User: The target is the bacterial protein named Pathogenicity locus.

Target sequence: MSEADREKAAKRRLEAVTSSFMRVPRLPVDVARDLLDAGYGHLDQLSGRSAESLLAEIKKRNPEANTTHLAALRLAIYVAETPSPDPKLLFLDCWQQAK

Starting nanobody, numbered sequentially along the chain: QLQLQESGPGLVKPSETLSLTCTVSGGSISSSYSLWSWIRQPPGKGLEWIGHISYTGRTVYNPSLENRVTISVDTSKNQFSLKLSSVTAADTAVYYCARIYVTAESVDLYDYRGQGTLVTVSS

Structure prediction before any mutation:
């Protein structure tokens, strides 16, 4: 990987870490990156969407995305839709199944 | 070597504001690809992320706390701070300041962390 390629990767990762998706505790940074790449710029845009539809959109640009991402997407949607989320639900393990 | 040190009162009364400062030494708080984070650990519980501020000044907060939290930077003192308003006994915890560092390969969570300071909320 060239120096330029490394710098580009770091900048893309920085963009994800500073995005509003990181308001979701324990959200993997790569999931935030995938949402940005799919055209979602803000957490609020996830409100009213299903995790399965988001995964389908993510797969258009990231074919490696699969059903293991669904817990993260469900958590992100919960936070987007909930002004004062319950801290007990802010773990990926809580979202392994649709709620 | 980068070092982080928390400072502030160890006892805060209910309904008041918890205020902590983290002093960064051995490096600049304005360093590229660095983010400055507050985390806490209530007694007998796991770590809880409070929020972070990037070297460009952008903040991200835990939404369960965000209406009570302010994180800010004072570059002239090489410090960043936490204010948590309207505290209750549930806010009693060991508070840590920590760095998040972004690379091409990873996000290094809390590669440098302060020793922690206990803040007790009590009458």

Model: Every structure and outcome here comes from computation rather than measurement.

User: The first step is Val107Met, in the binder's CDR3. What happens?

Model: Val107 rests against the target's Arg13, Val17 and Val29. With methionine, predicted affinity is lower, and the starting design remains the parent, the design on which swaps are made. The variant has no reliable placement on the target, but a long, flexible chain may fit this spot less well than compact valine.

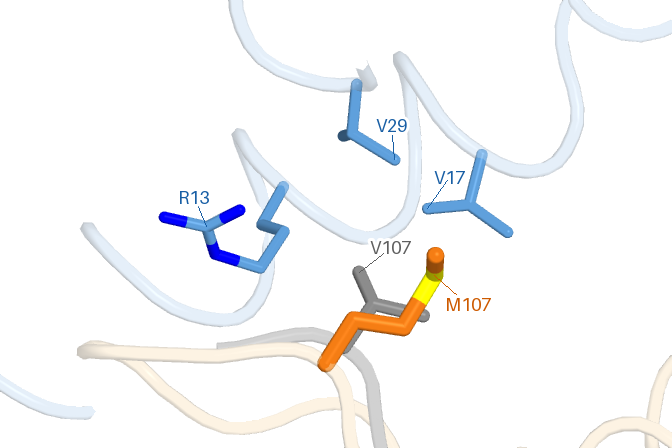
Val107Met beside target Arg13, Val17 and Val29, with the old side chain gray, the new one orange and target residues blue. Dashes in these pictures mark polar contacts in a single prediction; the description keeps to bonds found in a majority of the models.

User: What about Tyr33Gln, in CDR1?

Model: Tyr33 lies along a target helix, touching Ala10, Lys11 and Leu14. The swap is inferior by the score and is dropped. No dependable complex emerges, perhaps because polar glutamine cannot replace the ring's nonpolar surface.

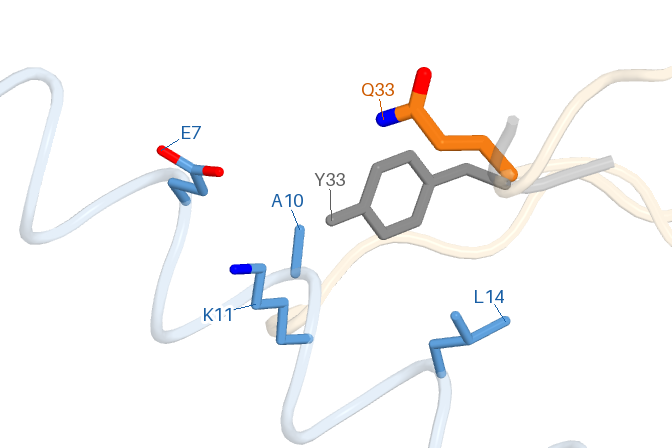
Tyr33Gln overlaid on the parent's pose, near target Glu7, Ala10, Lys11 and Leu14.

User: How does Val107Phe fare?

Model: It replaces the valine that meets target Arg13, Val17 and Val29. This variant is less likely to bind, by the model, so the parent stays. Its pose is uncertain. Since phenylalanine and methionine are both hydrophobic, size or shape probably matters here too.

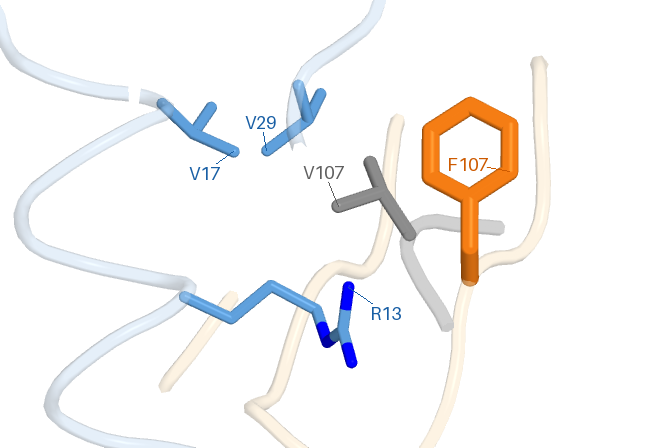
Val107Phe overlaid on the parent's pose, near target Arg13, Val17 and Val29.

User: And Ser54Tyr, in CDR2?

Model: Ser54 only grazes the target's Thr18. Predicted affinity is higher with tyrosine, and this design becomes the parent. The ring lies against target Leu14 and Thr18, likely covering helix surface that serine is too short to reach.

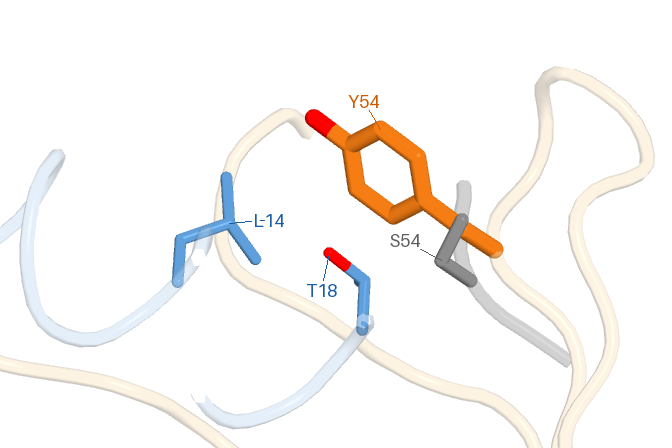
Ser54Tyr beside target Leu14 and Thr18.

User: What do Tyr33Arg, Tyr54Ser and Val102Ile do together?

Model: Tyr33 touches target Ala10, Lys11 and Leu14; Tyr54 covers target Leu14 and Thr18; and Val102, in CDR3, meets target Arg13, Leu14 and Val17. The combination is far inferior by the score and is discarded. There is no trustworthy structure to inspect. Undoing the tyrosine gain plausibly contributes, but all three swaps alter residues touching target Leu14, and their effects cannot be separated.

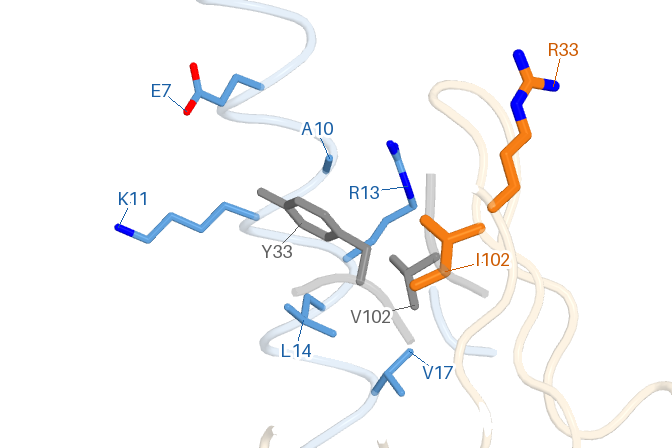
Val102Ile and Tyr33Arg near target Ala10, Lys11, Arg13, Leu14 and Val17.

User: What comes of Ser106Leu, in CDR3?

Model: Ser106 makes only glancing contact with target Arg13. Leucine leaves predicted affinity much lower, so serine stays. The model finds no clear docking, and the parent's contacts do not explain so large a loss. The loop's shape may depend on a small or polar residue here.

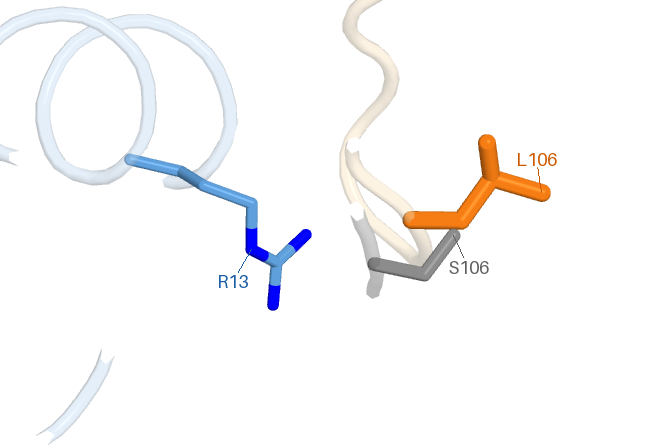
Ser106Leu beside target Arg13.

User: How does Tyr33Leu compare with the parent?

Model: The tyrosine spans target Ala10, Lys11 and Leu14. By the score the two designs are about level, and the parent keeps Tyr33. Leucine retains only the contact with target Ala10. Given the earlier glutamine result, nonpolar character may matter more here than the ring's full reach.

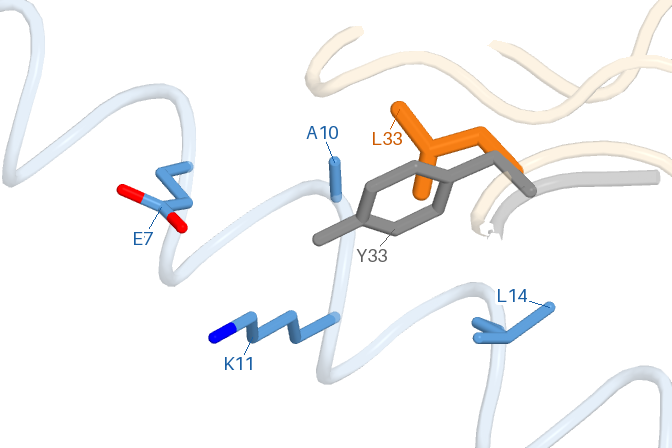
Tyr33Leu near target Glu7, Ala10, Lys11 and Leu14.

User: The next step combines Tyr33Arg, Leu35Phe and Ala104Leu. What is the result?

Model: Tyr33 contacts target Ala10, Lys11 and Leu14, while Leu35, also in CDR1, sits on target Val17. Ala104, in CDR3, touches target Arg6 and forms a backbone hydrogen bond to target Arg13. By the model, the variant is much less likely to bind, and the parent stands. Its placement is unresolved. Arginine near target Lys11 could bring repulsion, and either larger hydrophobic residue could crowd the interface, but no cause is isolated.

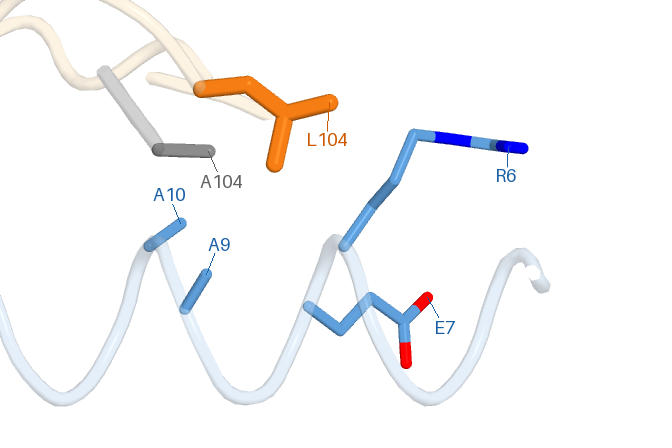
Ala104Leu near target Arg6, Glu7, Ala9 and Ala10.

User: What about Leu35Thr alone?

Model: Leu35 leans on target Val17. Threonine is far inferior by the score and is not kept. No convincing pose is predicted; a shorter, more polar side chain probably cannot maintain that hydrophobic contact.

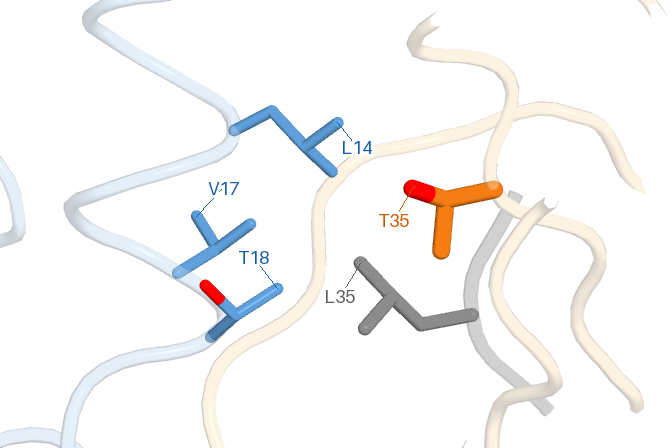
Leu35Thr near target Leu14, Val17 and Thr18.

User: And Val60Ile, in CDR2?

Model: In the parent, Val60 touches target Met22 and Arg23. The isoleucine version is more likely to bind, by the model, and becomes the parent. Ile60 keeps both contacts and reaches target Thr18, so its extra carbon may fill a small gap. There is a trade, however: binder His52 loses its hydrogen bond to the backbone of target Val17, and binder Tyr54 no longer rests on target Thr18.

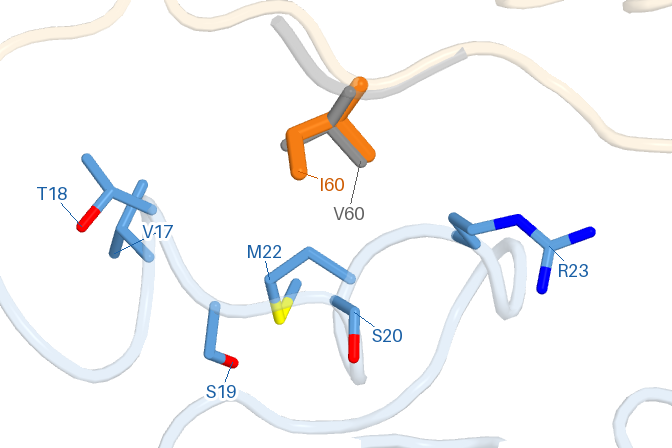
Val60Ile near target Thr18, Ser19, Ser20, Met22 and Arg23.

User: What happens with Ser32Lys, Tyr54Asp and Arg58Ile?

Model: Ser32, in CDR1, brushes target Leu14, which Tyr54 also touches. Arg58, in CDR2, lies against target Thr18 and hydrogen-bonds to its backbone. Predicted affinity is far lower, so the parent is unchanged. Lys32 forms a salt bridge with target Glu7, and binder Tyr33 gains a hydrogen bond to the same glutamate, but neither Asp54 nor Ile58 holds a steady contact. The losses in CDR2 seem to outweigh the new polar pairings.

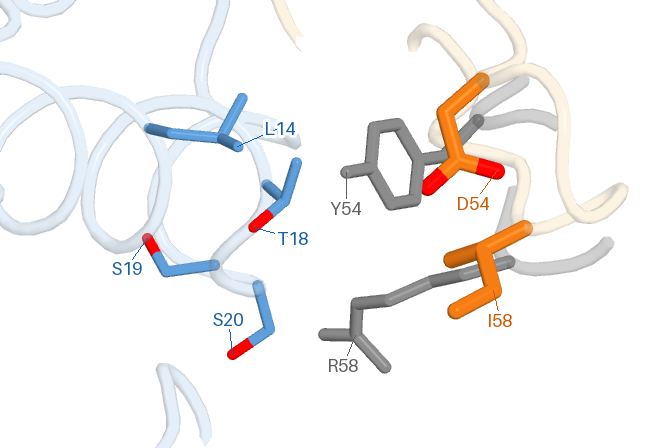
Arg58Ile and Tyr54Asp near target Leu14, Thr18, Ser19 and Ser20.

User: And Ser32Lys and Arg58Ile with Tyr101Arg?

Model: Again Ser32 skims target Leu14 and Arg58 engages target Thr18; Tyr101, in CDR3, has no consistent target contact. This design is superior by the score, and all three swaps pass into the new parent.

Lys32 pairs with target Glu7, though it sits near the like charge of target Lys11. Ile58 hardly reaches target Thr18, and Arg101 finds no lasting partner. Elsewhere, binder His52 regains its bond to target Val17 and binder Tyr54 returns to target Thr18, while binder Val102 loses touch with target Val17. The contrast with the previous step suggests that Tyr54Asp is costly, but Tyr101Arg also differs, so no single swap earns the credit.

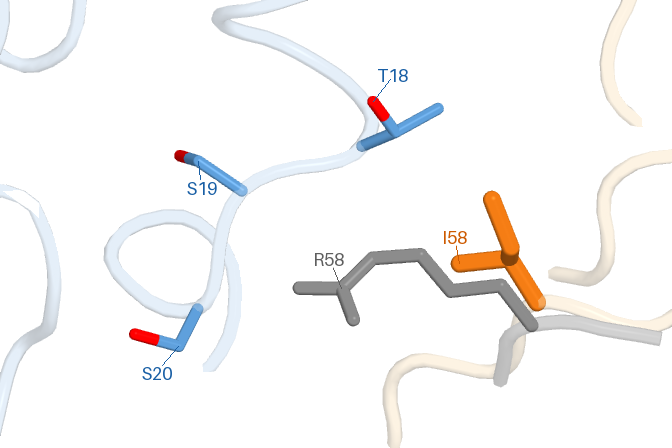
Arg58Ile near target Thr18, Ser19 and Ser20.

User: How does Leu35Tyr do?

Model: Leu35 still rests on target Val17. Tyrosine makes the design much less likely to bind, by the model, and is rejected. The bound arrangement is uncertain. With threonine also losing, this site appears to suit a medium-sized, wholly nonpolar side chain.

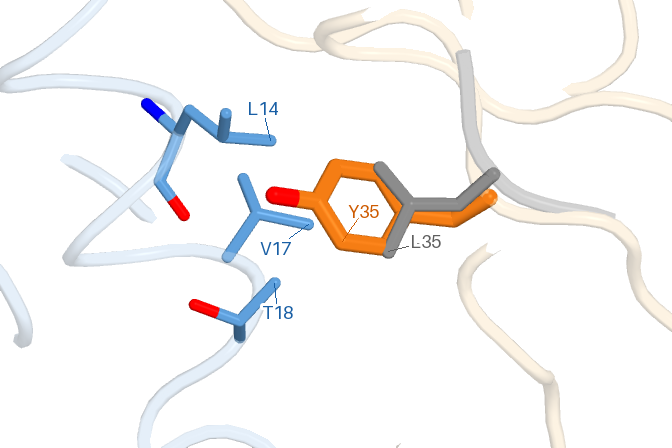
Leu35Tyr overlaid on the parent's pose, near target Leu14, Val17 and Thr18.

User: What about Ile60Leu, Thr103Ser and Val107Asp?

Model: Ile60 meets target Met22 and Arg23. In CDR3, Thr103 makes a backbone hydrogen bond to target Arg13, and Val107 touches target Arg13, Val17 and Val29. Together the swaps give much lower predicted affinity, and none is kept. The model settles on no pose. A charge against two target valines is a plausible cause, though the other swaps may contribute.

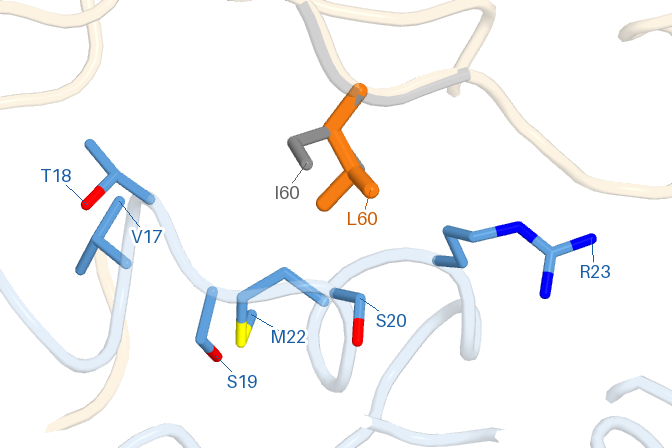
Ile60Leu overlaid on the parent's pose, near target Val17, Thr18, Met22 and Arg23.

User: What does Val102Glu do?

Model: Val102 sits against target Arg13 and Leu14. By the score, glutamate is far inferior, and valine stays. No credible complex is predicted. Although an acid could in principle pair with the arginine, burying its charge beside the leucine probably costs more than it returns.

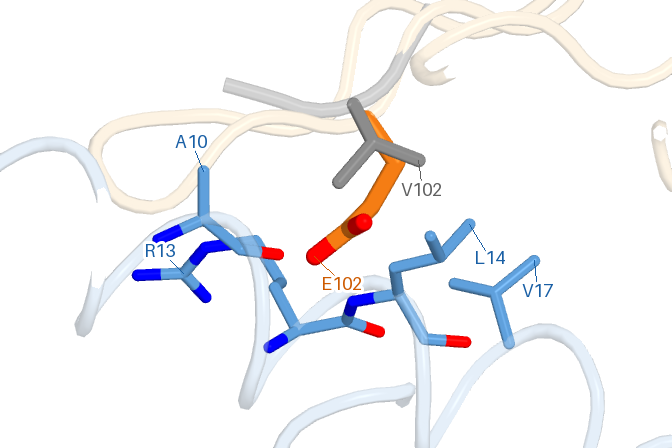
Val102Glu overlaid on the parent's pose, near target Ala10, Arg13, Leu14 and Val17.

User: And Val107Asn?

Model: Val107 nestles among target Arg13, Val17 and Val29. Predicted affinity is far lower, leaving the parent in place. The variant cannot be positioned with confidence. Asparagine is close to valine in size but polar, so this and the earlier swaps suggest a need for both compactness and hydrophobicity.

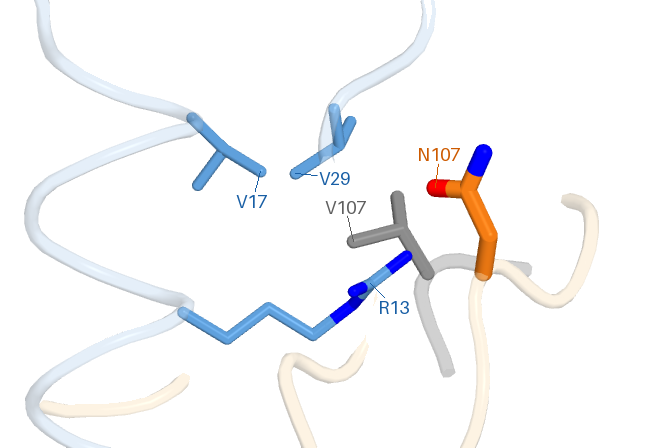
Val107Asn beside target Arg13, Val17 and Val29.

User: How does His52Ile, in CDR2, turn out?

Model: His52 hydrogen-bonds to the backbone of target Val17. The variant is less likely to bind, by the model, so histidine is retained. Ile52 scarcely touches that valine, and its side chain cannot form the bond, which likely explains the loss even though binder Ile60 gains contact with target Thr18.

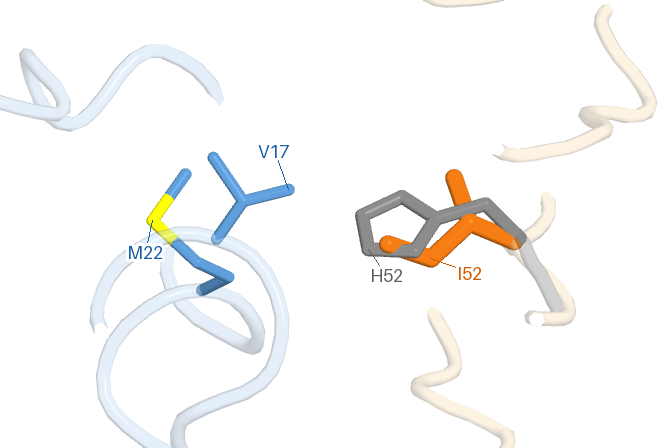
His52Ile beside target Val17 and Met22.

User: What is the effect of Ala104Pro?

Model: Ala104 lies against target Arg6 and bonds through its backbone to target Arg13. Proline is much inferior by the score and is set aside. With no reliable pose the reason is tentative, but its rigid ring may bend CDR3 out of the shape that this bond needs.

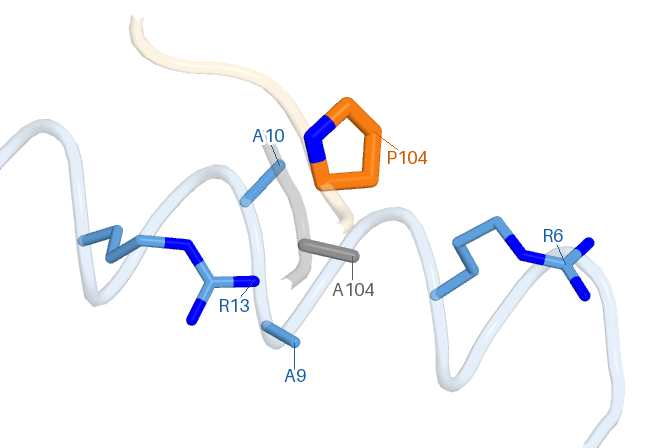
Ala104Pro near target Arg6, Ala9, Ala10 and Arg13.

User: What about Tyr54Val?

Model: Tyr54 covers target Leu14 and Thr18. With valine, predicted affinity is much lower, and the parent holds. Val54 only just reaches target Thr18, and binder His52 loses its bond to target Val17. Binder Lys32 is no longer close to target Lys11, but any relief seems too small to compensate. Like serine, valine probably lacks the ring's reach.

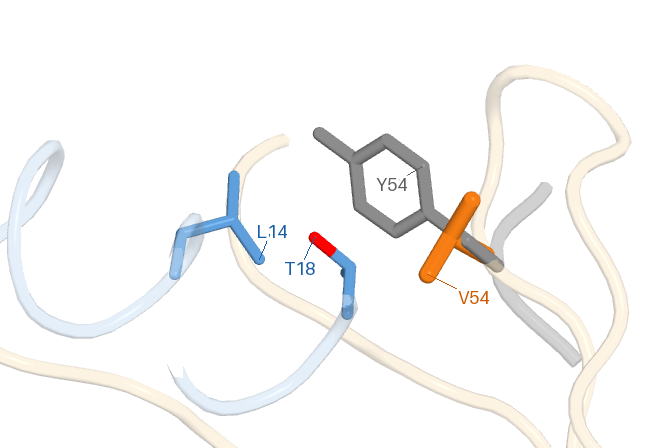
Tyr54Val beside target Leu14 and Thr18.

User: Which design is best overall?

Model: It is the parent from the twelfth step, carrying Ser32Lys, Ser54Tyr, Arg58Ile, Val60Ile and Tyr101Arg. It is far superior to the start by the score, and its predicted interface is moderately confident.

Its sequence is: QLQLQESGPGLVKPSETLSLTCTVSGGSISSKYSLWSWIRQPPGKGLEWIGHIYYTGITIYNPSLENRVTISVDTSKNQFSLKLSSVTAADTAVYYCARIRVTAESVDLYDYRGQGTLVTVSS

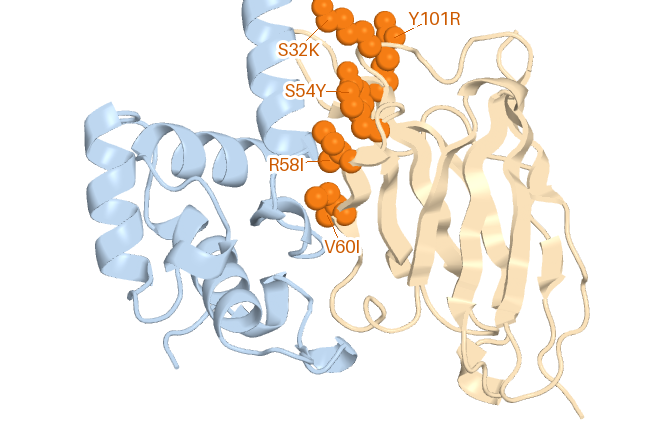
The whole final complex, with the target pale blue, the binder pale orange and side chains that differ from the start as orange spheres.

User: What does this target want from a binder?

Model: The predictions favor well-fitted, largely nonpolar cover for the target helix bearing Ala10, Arg13, Leu14, Val17 and Thr18. On the binder, that means a large ring at 54, leucine at 35, and compact valines at 102 and 107. Position 33 accepts tyrosine or leucine, and isoleucine is preferred to valine at 60, beside target Met22 and Arg23.

They also favor keeping particular polar contacts: binder His52 with the backbone of target Val17, and the backbone of binder Thr103 and Ala104 with target Arg13. Binder Lys32 pairs with target Glu7, though its benefit is never isolated. In the binder's framework, Trp49 and Pro63 rest on target Arg23 and Pro25, and binder Glu66 forms a salt bridge with that arginine, but no swap tests these contacts.

The predictions disfavor short side chains at binder position 54, bulkier or polar ones at 107, threonine or tyrosine at 35, glutamine at 33, isoleucine at 52 and glutamate at 102. They also argue against proline at 104 and leucine at 106, where the shape of CDR3 may matter as much as direct contact.